Designing a minibinder against a DUF2383 domain-containing protein

The target is a DUF2383 domain-containing protein from Flavobacteriaceae, and the sequence shown may be one domain of it: MKYEKIVSDKLNELLVKNYDAEKGYINAMQEVDNVSVKNFFKNRAEERSKFARQLRTEILTYGEIPEDSGSLKGIMHRNWMSLKATFSSNNEETILNEALRGEKASLEEYNELLSDNNFPSRLIELLREQRNAIEAAINSVKLYEEVLS

The starting design is a helical minibinder of 92 residues: SELAEAMRANRAFVREILELMRQNPELGRDFRRIFARLAEKFESTGDADAALDMYRRDFEALADKHGLSDDMRRKFRGQLRYLRMMFDIMLQ

Folding the sequences together gives this model.
């Protein structure tokens, strides 16, 4: 029971971050006009939604209660992104920079969690797969930034 | 709540400044510049107090240059309160 609670608390922290990331990408879609960038953000939101569902399943497997919403901190980050976009002369570049910063922060969080080595192999594999997808997303954002710059 | 009031104050400021920027391209360029400086300072340093102090001084100079009303200056102070709360939450 203590072990399951410890693992689930860590997964719940990550779950909230994935809710915030999903909401962040939905907000970002609304701040850009470029169809390719908008579609990329839509796909990112869908992937973060999938990560959240996978984490919920793991938390439930441990007999714990998954979080059901994002955070006030996430709301403020999205509002800040929207303010910057409002006053920016290049909305797509500004929003892509925000996406890059957010994905890099997520990558750091996954790497830190994976360095703990307290998880069973199945969970480690899941977290590595999510981390690898985040790393691929970082590379994709950089490519969009290069094309639009 | 205090946050909800600050959010409403920010929306009032944003609406007004956007209209002024549309009417006056030089003011628009000036405001975009000072807002970009705010964002750069906050994001590069994580020092909300320093970034907001700089923004306040920059806006006061902009307001003097373009003859902005006392009402507009009051709305700016409302946004400043919101940004302080926002940055504090983001830094937690």
């Amino acid at each position: 029971m203590k072990y399951e609670k410890i693992v689930s608390d860590k997964l719940n922290e990550l779950l909230v971050k994935n809710y915030d990331a999903e909401k962040g990408y939905i907000n970002a879609m609304q701040e850009v006009d470029n169809v390719s960038v908008k579609n990329f953000f839509k796909n990112r939101a869908e992937e973060r939604s999938k990560f959240a569902r996978q984490l919920r399943t793991e938390i439930l497997t441990y007999g714990e209660i998954p979080e059901d919403s994002g955070s006030l901190k996430g709301i403020m980050h999205r509002n800040w992104m929207s303010l910057k976009a409002t006053f920016s002369s290049n909305n797509e570049e500004t929003i892509l920079n925000e996406a890059l910063r957010g994905e890099k922060a997520s990558l750091e969080e996954y790497n830190e969690l994976l360095s703990d080595n307290n998880f069973p192999s199945r969970l480690i594999e899941l977290l590595r797969e999510q981390r690898n997808a985040i790393e691929a997303a970082i590379n994709s954002v950089k490519l969009y930034e290069e094309v639009l710059s | 709540s205090e946050l909800a009031e600050a959010m409403r104050a920010n929306r009032a400021f944003v609406r007004e400044i956007l209209e002024l920027m549309r009417q006056n391209p030089e003011l628009g360029r000036d405001f975009r510049r000072i807002f970009a400086r705010l964002a750069e300072k906050f994001e590069s340093t994580g020092d909300a107090d320093a970034a907001l102090d700089m923004y306040r001084r920059d806006f006061e100079a902009l307001a003097d240059k373009h003859g902005l009303s006392d009402d507009m200056r009051r709305k700016f102070r409302g946004q400043l309160r919101y940004l302080r709360m926002m940055f504090d939450i983001m830094l937690q």

The target's site is helical. It combines the hydrophobic Leu72, Met76, Trp80, Leu83 and Phe87 with the polar or charged Lys73, His77, Asn79, Lys84, Thr86 and Glu98. The binder faces it with helices 1, 2 and 4.

All structures and effects on binding here are computed rather than measured. Each candidate is made from the current lead, the best design so far, and its changes carry forward only if it becomes the lead.

Candidate 1. In the binder, do isoleucine in place of Met21, asparagine in place of Arg32 and asparagine in place of Met90 help or hurt?

Result: Neither, by prediction. Binder positions 21 and 32 still rest against target Phe87. The binder's Asn90 keeps target Met76 and trades packing against His77 and Trp80 for a hydrogen bond to the His77 backbone, possibly an even exchange.

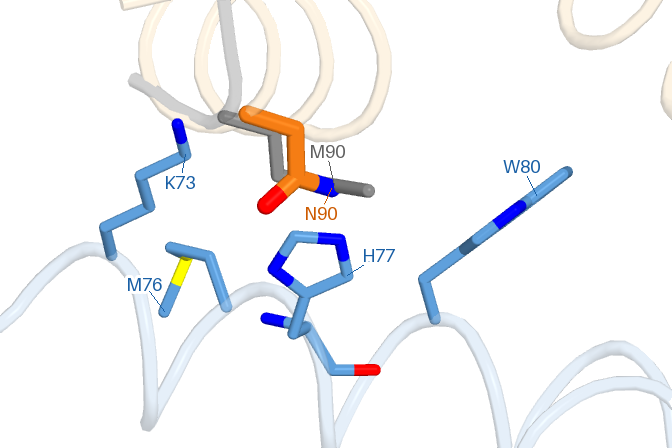
Asparagine (orange) in place of binder Met90 (gray), with target Lys73, Met76, His77 and Trp80 (blue). Dashes in these pictures mark polar contacts in a single prediction; the text follows the consensus of the predictions, so the two can differ.

Candidate 2. Judge the binder with glutamate in place of Leu3, tryptophan in place of Phe31 and alanine in place of Met90: does binding drop?

Result: No, predicted binding holds steady. The small Ala90 gives up target Met76, His77 and Trp80, while Trp31 stays against target Phe87. New contacts may compensate: binder Glu3 and Met85 reach target Met76, and binder Leu83 meets target Trp80.

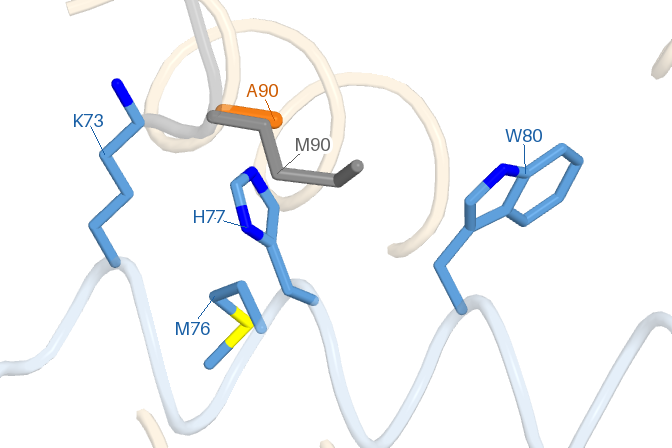
Alanine in place of binder Met90, with target Lys73, Met76, His77 and Trp80.

Candidate 3. A colleague expects poorer binding with glutamate in place of binder Met7, tryptophan in place of Leu38 and aspartate in place of Glu43. Is that so?

Result: No, predicted binding is stronger, and this becomes the current lead. Trp38 offers target Trp80 a broader, aromatic surface. The shorter Asp43 keeps the hydrogen bond to target Trp80 and the salt bridge to Lys84, and also meets Arg101. Position 7 remains peripheral. Either helix 2 change could explain the gain, but neither is isolated.

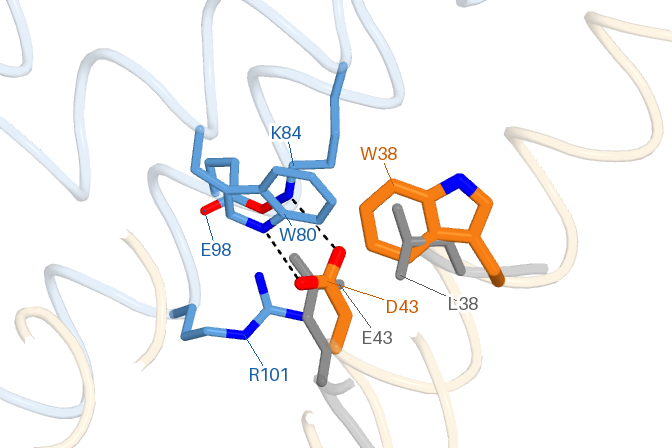
Aspartate in place of binder Glu43 and tryptophan in place of Leu38, with target Trp80, Lys84, Glu98 and Arg101.

Candidate 4. True or false: leucine in place of binder Val14, glutamine in place of Ala39 and lysine in place of Met90 would favor binding.

Result: False; they are predicted to disfavor it. Leu14 gains packing against target Leu83 and Phe87, and Gln39 and Lys90 keep their predecessors' partners. However, binder Ile17 loses target Phe87, binder Phe35 loses target Lys84, and Asp43 loses its hydrogen bond. The added bulk may shift neighboring side chains.

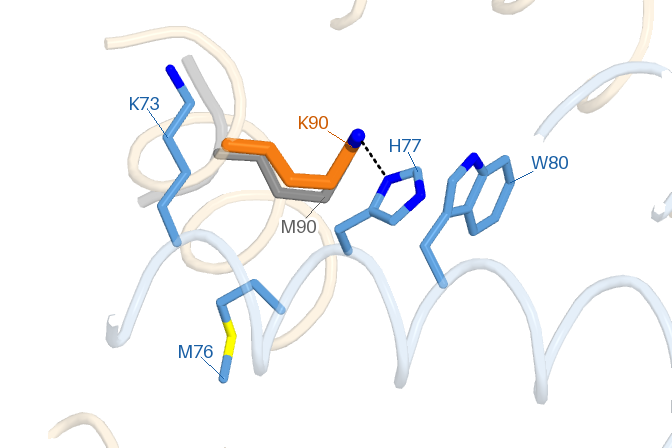
Lysine in place of binder Met90, with target Lys73, Met76, His77 and Trp80.

Candidate 5. Do lysine in place of binder Phe31 and glutamate in place of Asp43 improve recognition of the target?

Result: No; modelled recognition is about the same. Lys31 still lies against target Phe87, presumably through its hydrocarbon stem. Glu43 retains the acid group and its bonds to target Trp80 and Lys84.

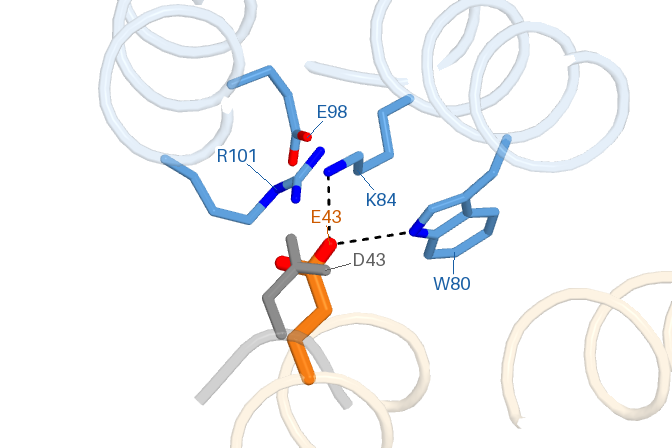
Glutamate in place of binder Asp43, with target Trp80, Lys84, Glu98 and Arg101.

Candidate 6. In the binder, do aspartate in place of Asn10, glycine in place of Ser44 and methionine in place of Phe87 help or hurt?

Result: They help predicted binding, and all three join the current lead. Binder Met87 contacts target Trp80 as phenylalanine did, position 10 still only grazes target Leu83, and position 44 has no lasting contact. Flexible methionine may fit the ring better, but the contacts do not explain the gain.

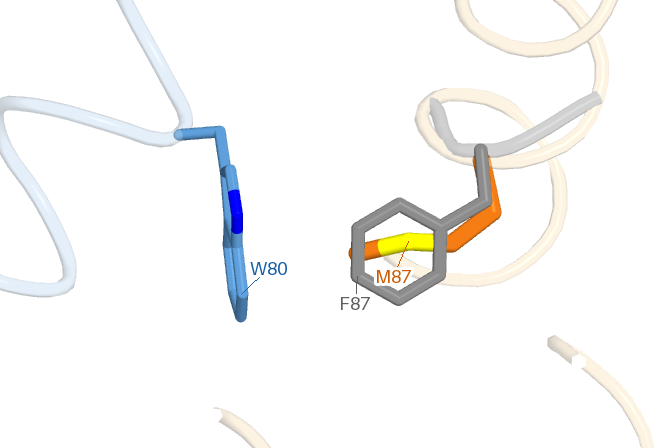
Methionine in place of binder Phe87, with target Trp80.

Candidate 7. Judge the binder with arginine in place of Met21, tyrosine in place of Phe31 and glutamate in place of Tyr82: does binding drop?

Result: No, computed binding holds steady. Tyr31 keeps a ring against target Phe87, which Arg21 only brushes, and Glu82 loses the hydrogen bond to target Asn79. Binder Val14 gains contact with target Phe87, perhaps offsetting these losses.

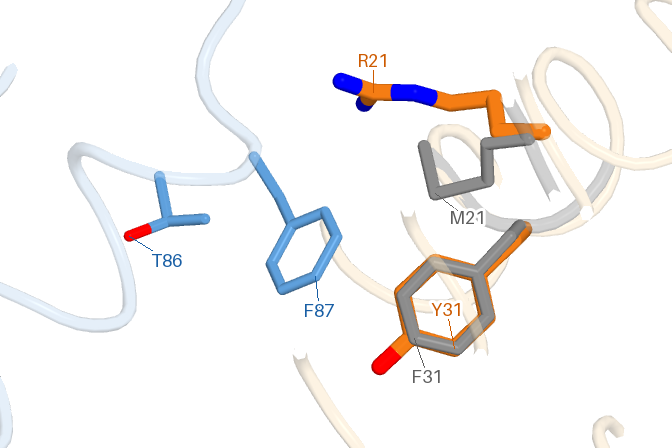
Tyrosine in place of binder Phe31 and arginine in place of Met21, with target Thr86 and Phe87.

Candidate 8. Is it true, as a colleague thinks, that alanine in place of binder Arg32, isoleucine in place of Asp43 and histidine in place of Gln92 weaken binding?

Result: Yes, predicted binding is far weaker, and the binder cannot be placed reliably. Isoleucine cannot reproduce aspartate's bonds to target Trp80 and Lys84, a plausible cost. Gln92 had a backbone hydrogen bond with target Lys73, whose fate is unknown.

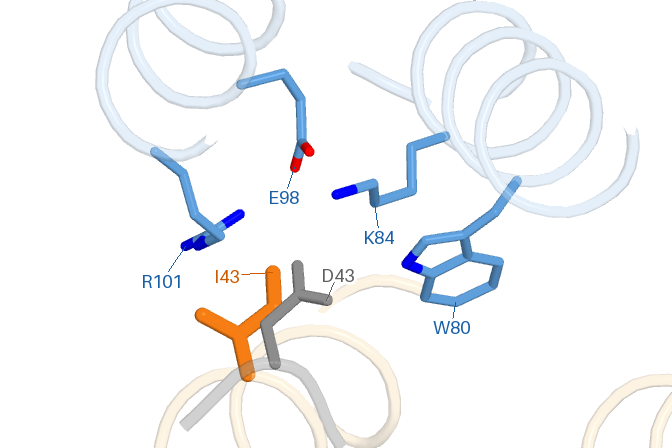
Isoleucine in place of binder Asp43, laid onto the earlier design's pose, with target Trp80, Lys84, Glu98 and Arg101.

Candidate 9. True or false: asparagine in place of binder Phe35, tryptophan in place of Asp43 and valine in place of Met86 would favor binding.

Result: False; they strongly disfavor predicted binding, and no dependable complex emerges. The binder loses a ring that covered target Leu83, Lys84 and Phe87, an acid paired with target Lys84, and a long side chain spanning target Met76, Asn79 and Trp80. Any of these could matter.

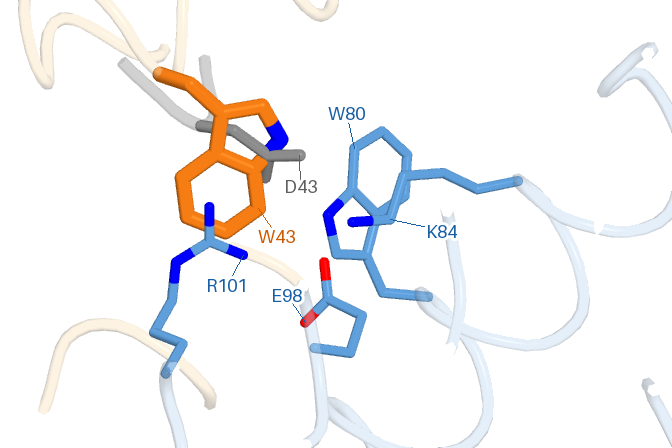
Tryptophan in place of binder Asp43, laid onto the earlier design's pose, with target Trp80, Lys84, Glu98 and Arg101.

Candidate 10. Do valine in place of binder Leu3, tryptophan in place of Met21 and tryptophan in place of Asp43 improve recognition?

Result: No, modelled recognition worsens. Trp43 leans on target Trp80 and Arg101 but forms neither the hydrogen bond nor the salt bridge. Val3 loses target Leu72, while Trp21 keeps target Phe87. The missing acid is again a suspect, though not the only one.

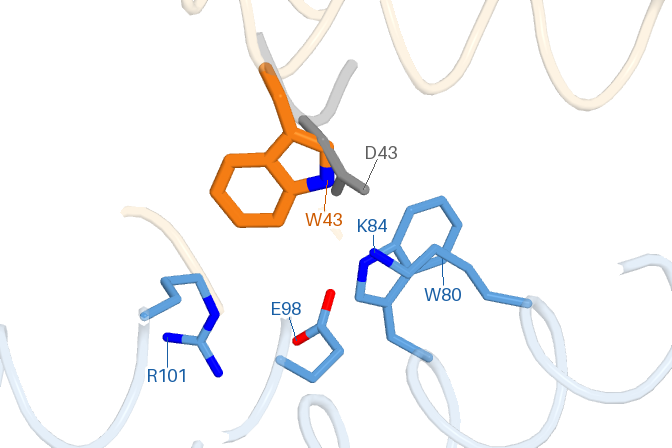
Tryptophan in place of binder Asp43, with target Trp80, Lys84, Glu98 and Arg101.

Candidate 11. Do lysine in place of binder Arg11 and asparagine in place of Arg32 help or hurt?

Result: Neither, as computed. Before and after, position 11 has no persistent target contact and position 32 only skims target Phe87, which probably explains their tolerance.

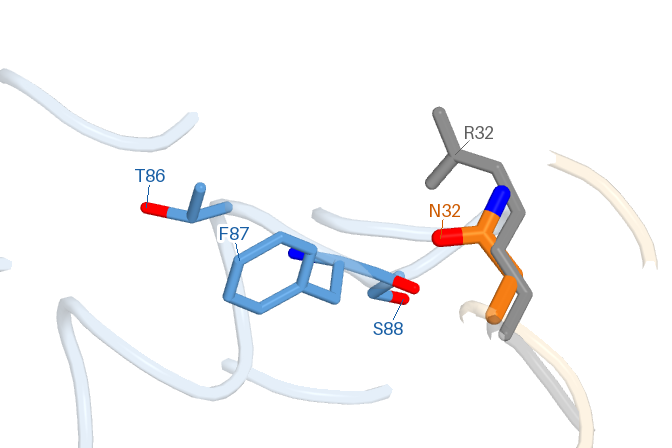
Asparagine in place of binder Arg32, with target Thr86, Phe87 and Ser88.

Candidate 12. Judge the binder with methionine in place of Gln79, tyrosine in place of Met86 and leucine in place of Ile89: does binding drop?

Result: Yes, predicted binding drops sharply. Binder positions 79 and 89 keep their partners, while Tyr86 exchanges target Asn79 for His77. Despite gains elsewhere, binder Trp38 and Met87 lose target Trp80, and binder Met90 loses target Met76. The rigid tyrosine ring may disrupt this cluster.

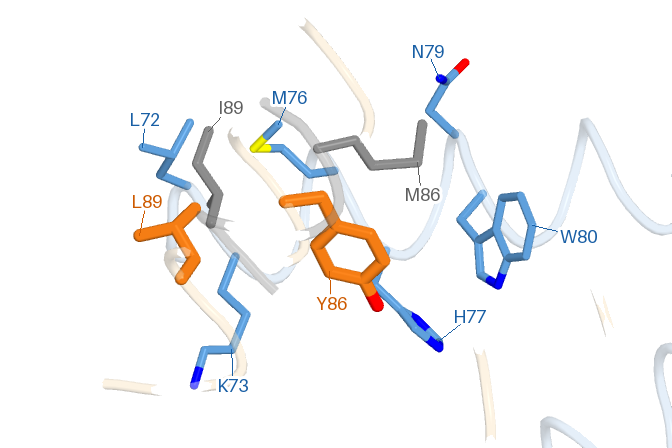
Tyrosine in place of binder Met86 and leucine in place of Ile89, with target Leu72, Lys73, Met76, His77, Asn79 and Trp80.

Candidate 13. A colleague expects poorer binding with valine in place of binder Ile17, leucine in place of Met86 and histidine in place of Met90. Do you agree?

Result: Yes, computed binding is far poorer. Val17 keeps target Phe87, but Leu86 no longer reaches target Asn79, and His90 makes only glancing contacts where methionine lay across target Met76, His77 and Trp80. Looser packing along helix 4 is a likely cause.

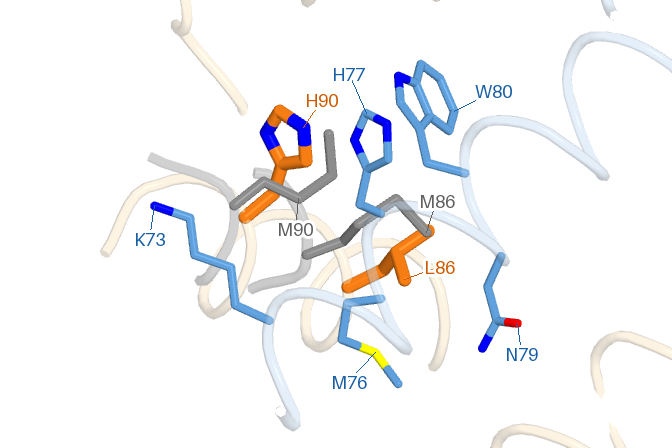
Leucine in place of binder Met86 and histidine in place of Met90, with target Lys73, Met76, His77, Asn79 and Trp80.

Candidate 14. True or false: asparagine in place of binder Arg32 and valine in place of Ala39 would favor binding.

Result: True, by prediction, and both join the current lead. Val39 brings more hydrophobic surface to the same target residues, Trp80 and Lys84, although binder Asp43 loses its hydrogen bond and binder Phe35 loses target Lys84. Because Asn32 remains peripheral and appeared in two neutral candidates, valine is the likelier contributor.

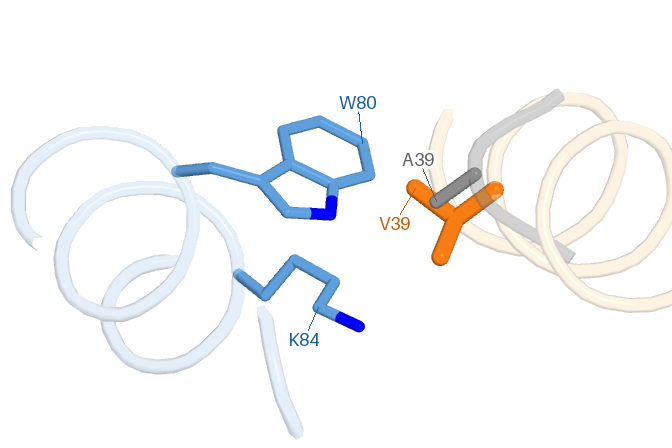
Valine in place of binder Ala39, with target Trp80 and Lys84.

Candidate 15. Do glutamate in place of binder Asp43, phenylalanine in place of Met87 and leucine in place of Met90 improve recognition?

Result: No, predicted recognition worsens. Glu43 keeps the salt bridge, binder Phe87 still meets target Trp80, and Leu90 adds target Lys73 to methionine's partners. The contacts do not account for the decline.

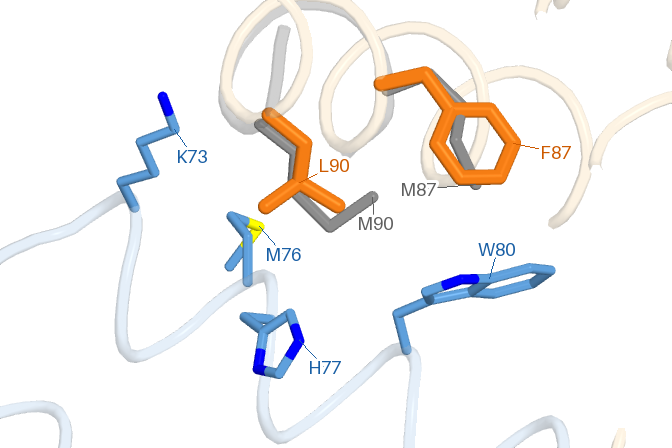
Leucine in place of binder Met90 and phenylalanine in place of Met87, with target Lys73, Met76, His77 and Trp80.

Candidate 16. In the binder, do lysine in place of Leu3, phenylalanine in place of Asp10 and phenylalanine in place of Tyr82 help or hurt?

Result: They hurt predicted binding greatly. Lys3 gives up packing against target Leu72 and Met76, and Phe82 lacks the hydroxyl that bonded to target Asn79. Phe10 gains contact with target Leu83. Candidate 7 lost the same hydrogen bond without penalty, so that loss alone seems insufficient.

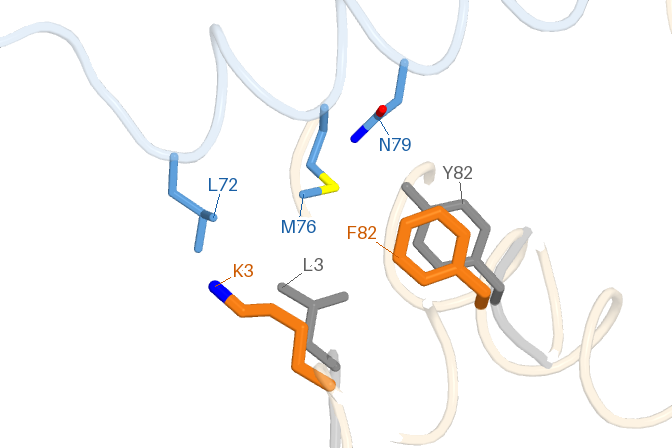
Lysine in place of binder Leu3 and phenylalanine in place of Tyr82, with target Leu72, Met76 and Asn79.

The best design overall is candidate 14, which has a confidently modelled interface and far better predicted binding than the start. It carries Glu7, Asp10, Asn32, Trp38, Val39, Asp43, Gly44 and Met87.

Its sequence is: SELAEAERADRAFVREILELMRQNPELGRDFNRIFARWVEKFDGTGDADAALDMYRRDFEALADKHGLSDDMRRKFRGQLRYLRMMMDIMLQ

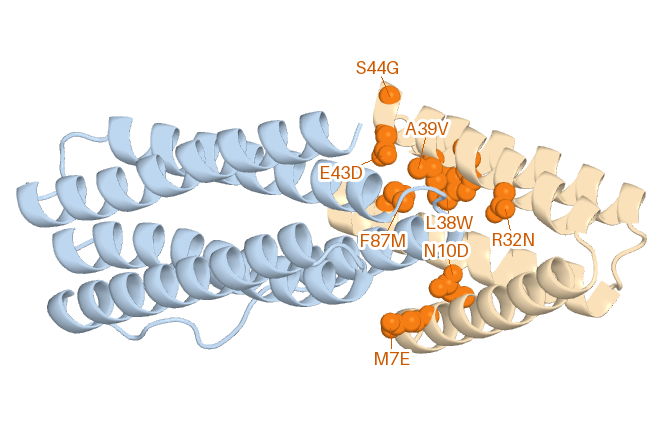
The final complex, with the target pale blue, the binder pale orange and side chains that differ from the start as orange spheres.

The predictions favor a binder that surrounds two aromatic residues of the target. Target Trp80 is enclosed by binder Trp38, Val39, Phe42, Met86, Met87 and Met90, a mix of rings, a compact branched side chain and flexible methionines. Target Phe87 sits among the hydrophobic binder residues Val14, Ile17, Leu18, Met21, Phe31 and Phe35. Binder Leu3 and Ile89 cover target Leu72 and Met76. An acid at binder position 43 pairs with target Lys84 despite the nearby Glu98, and binder Glu7 and Tyr82 hydrogen-bond to target Asn79.

Binder positions 21, 31 and 32 appear tolerant. Position 90 is ambiguous: asparagine and alanine occur in neutral candidates, but lysine, histidine and leucine in poorer ones. Because changes came in groups, any rule for a single position is an inference. With that caution, the predictions argue against a hydrophobic residue in place of the acid at binder position 43, against a branched or aromatic residue in place of binder Met86, and against changes that pull several side chains away from target Trp80.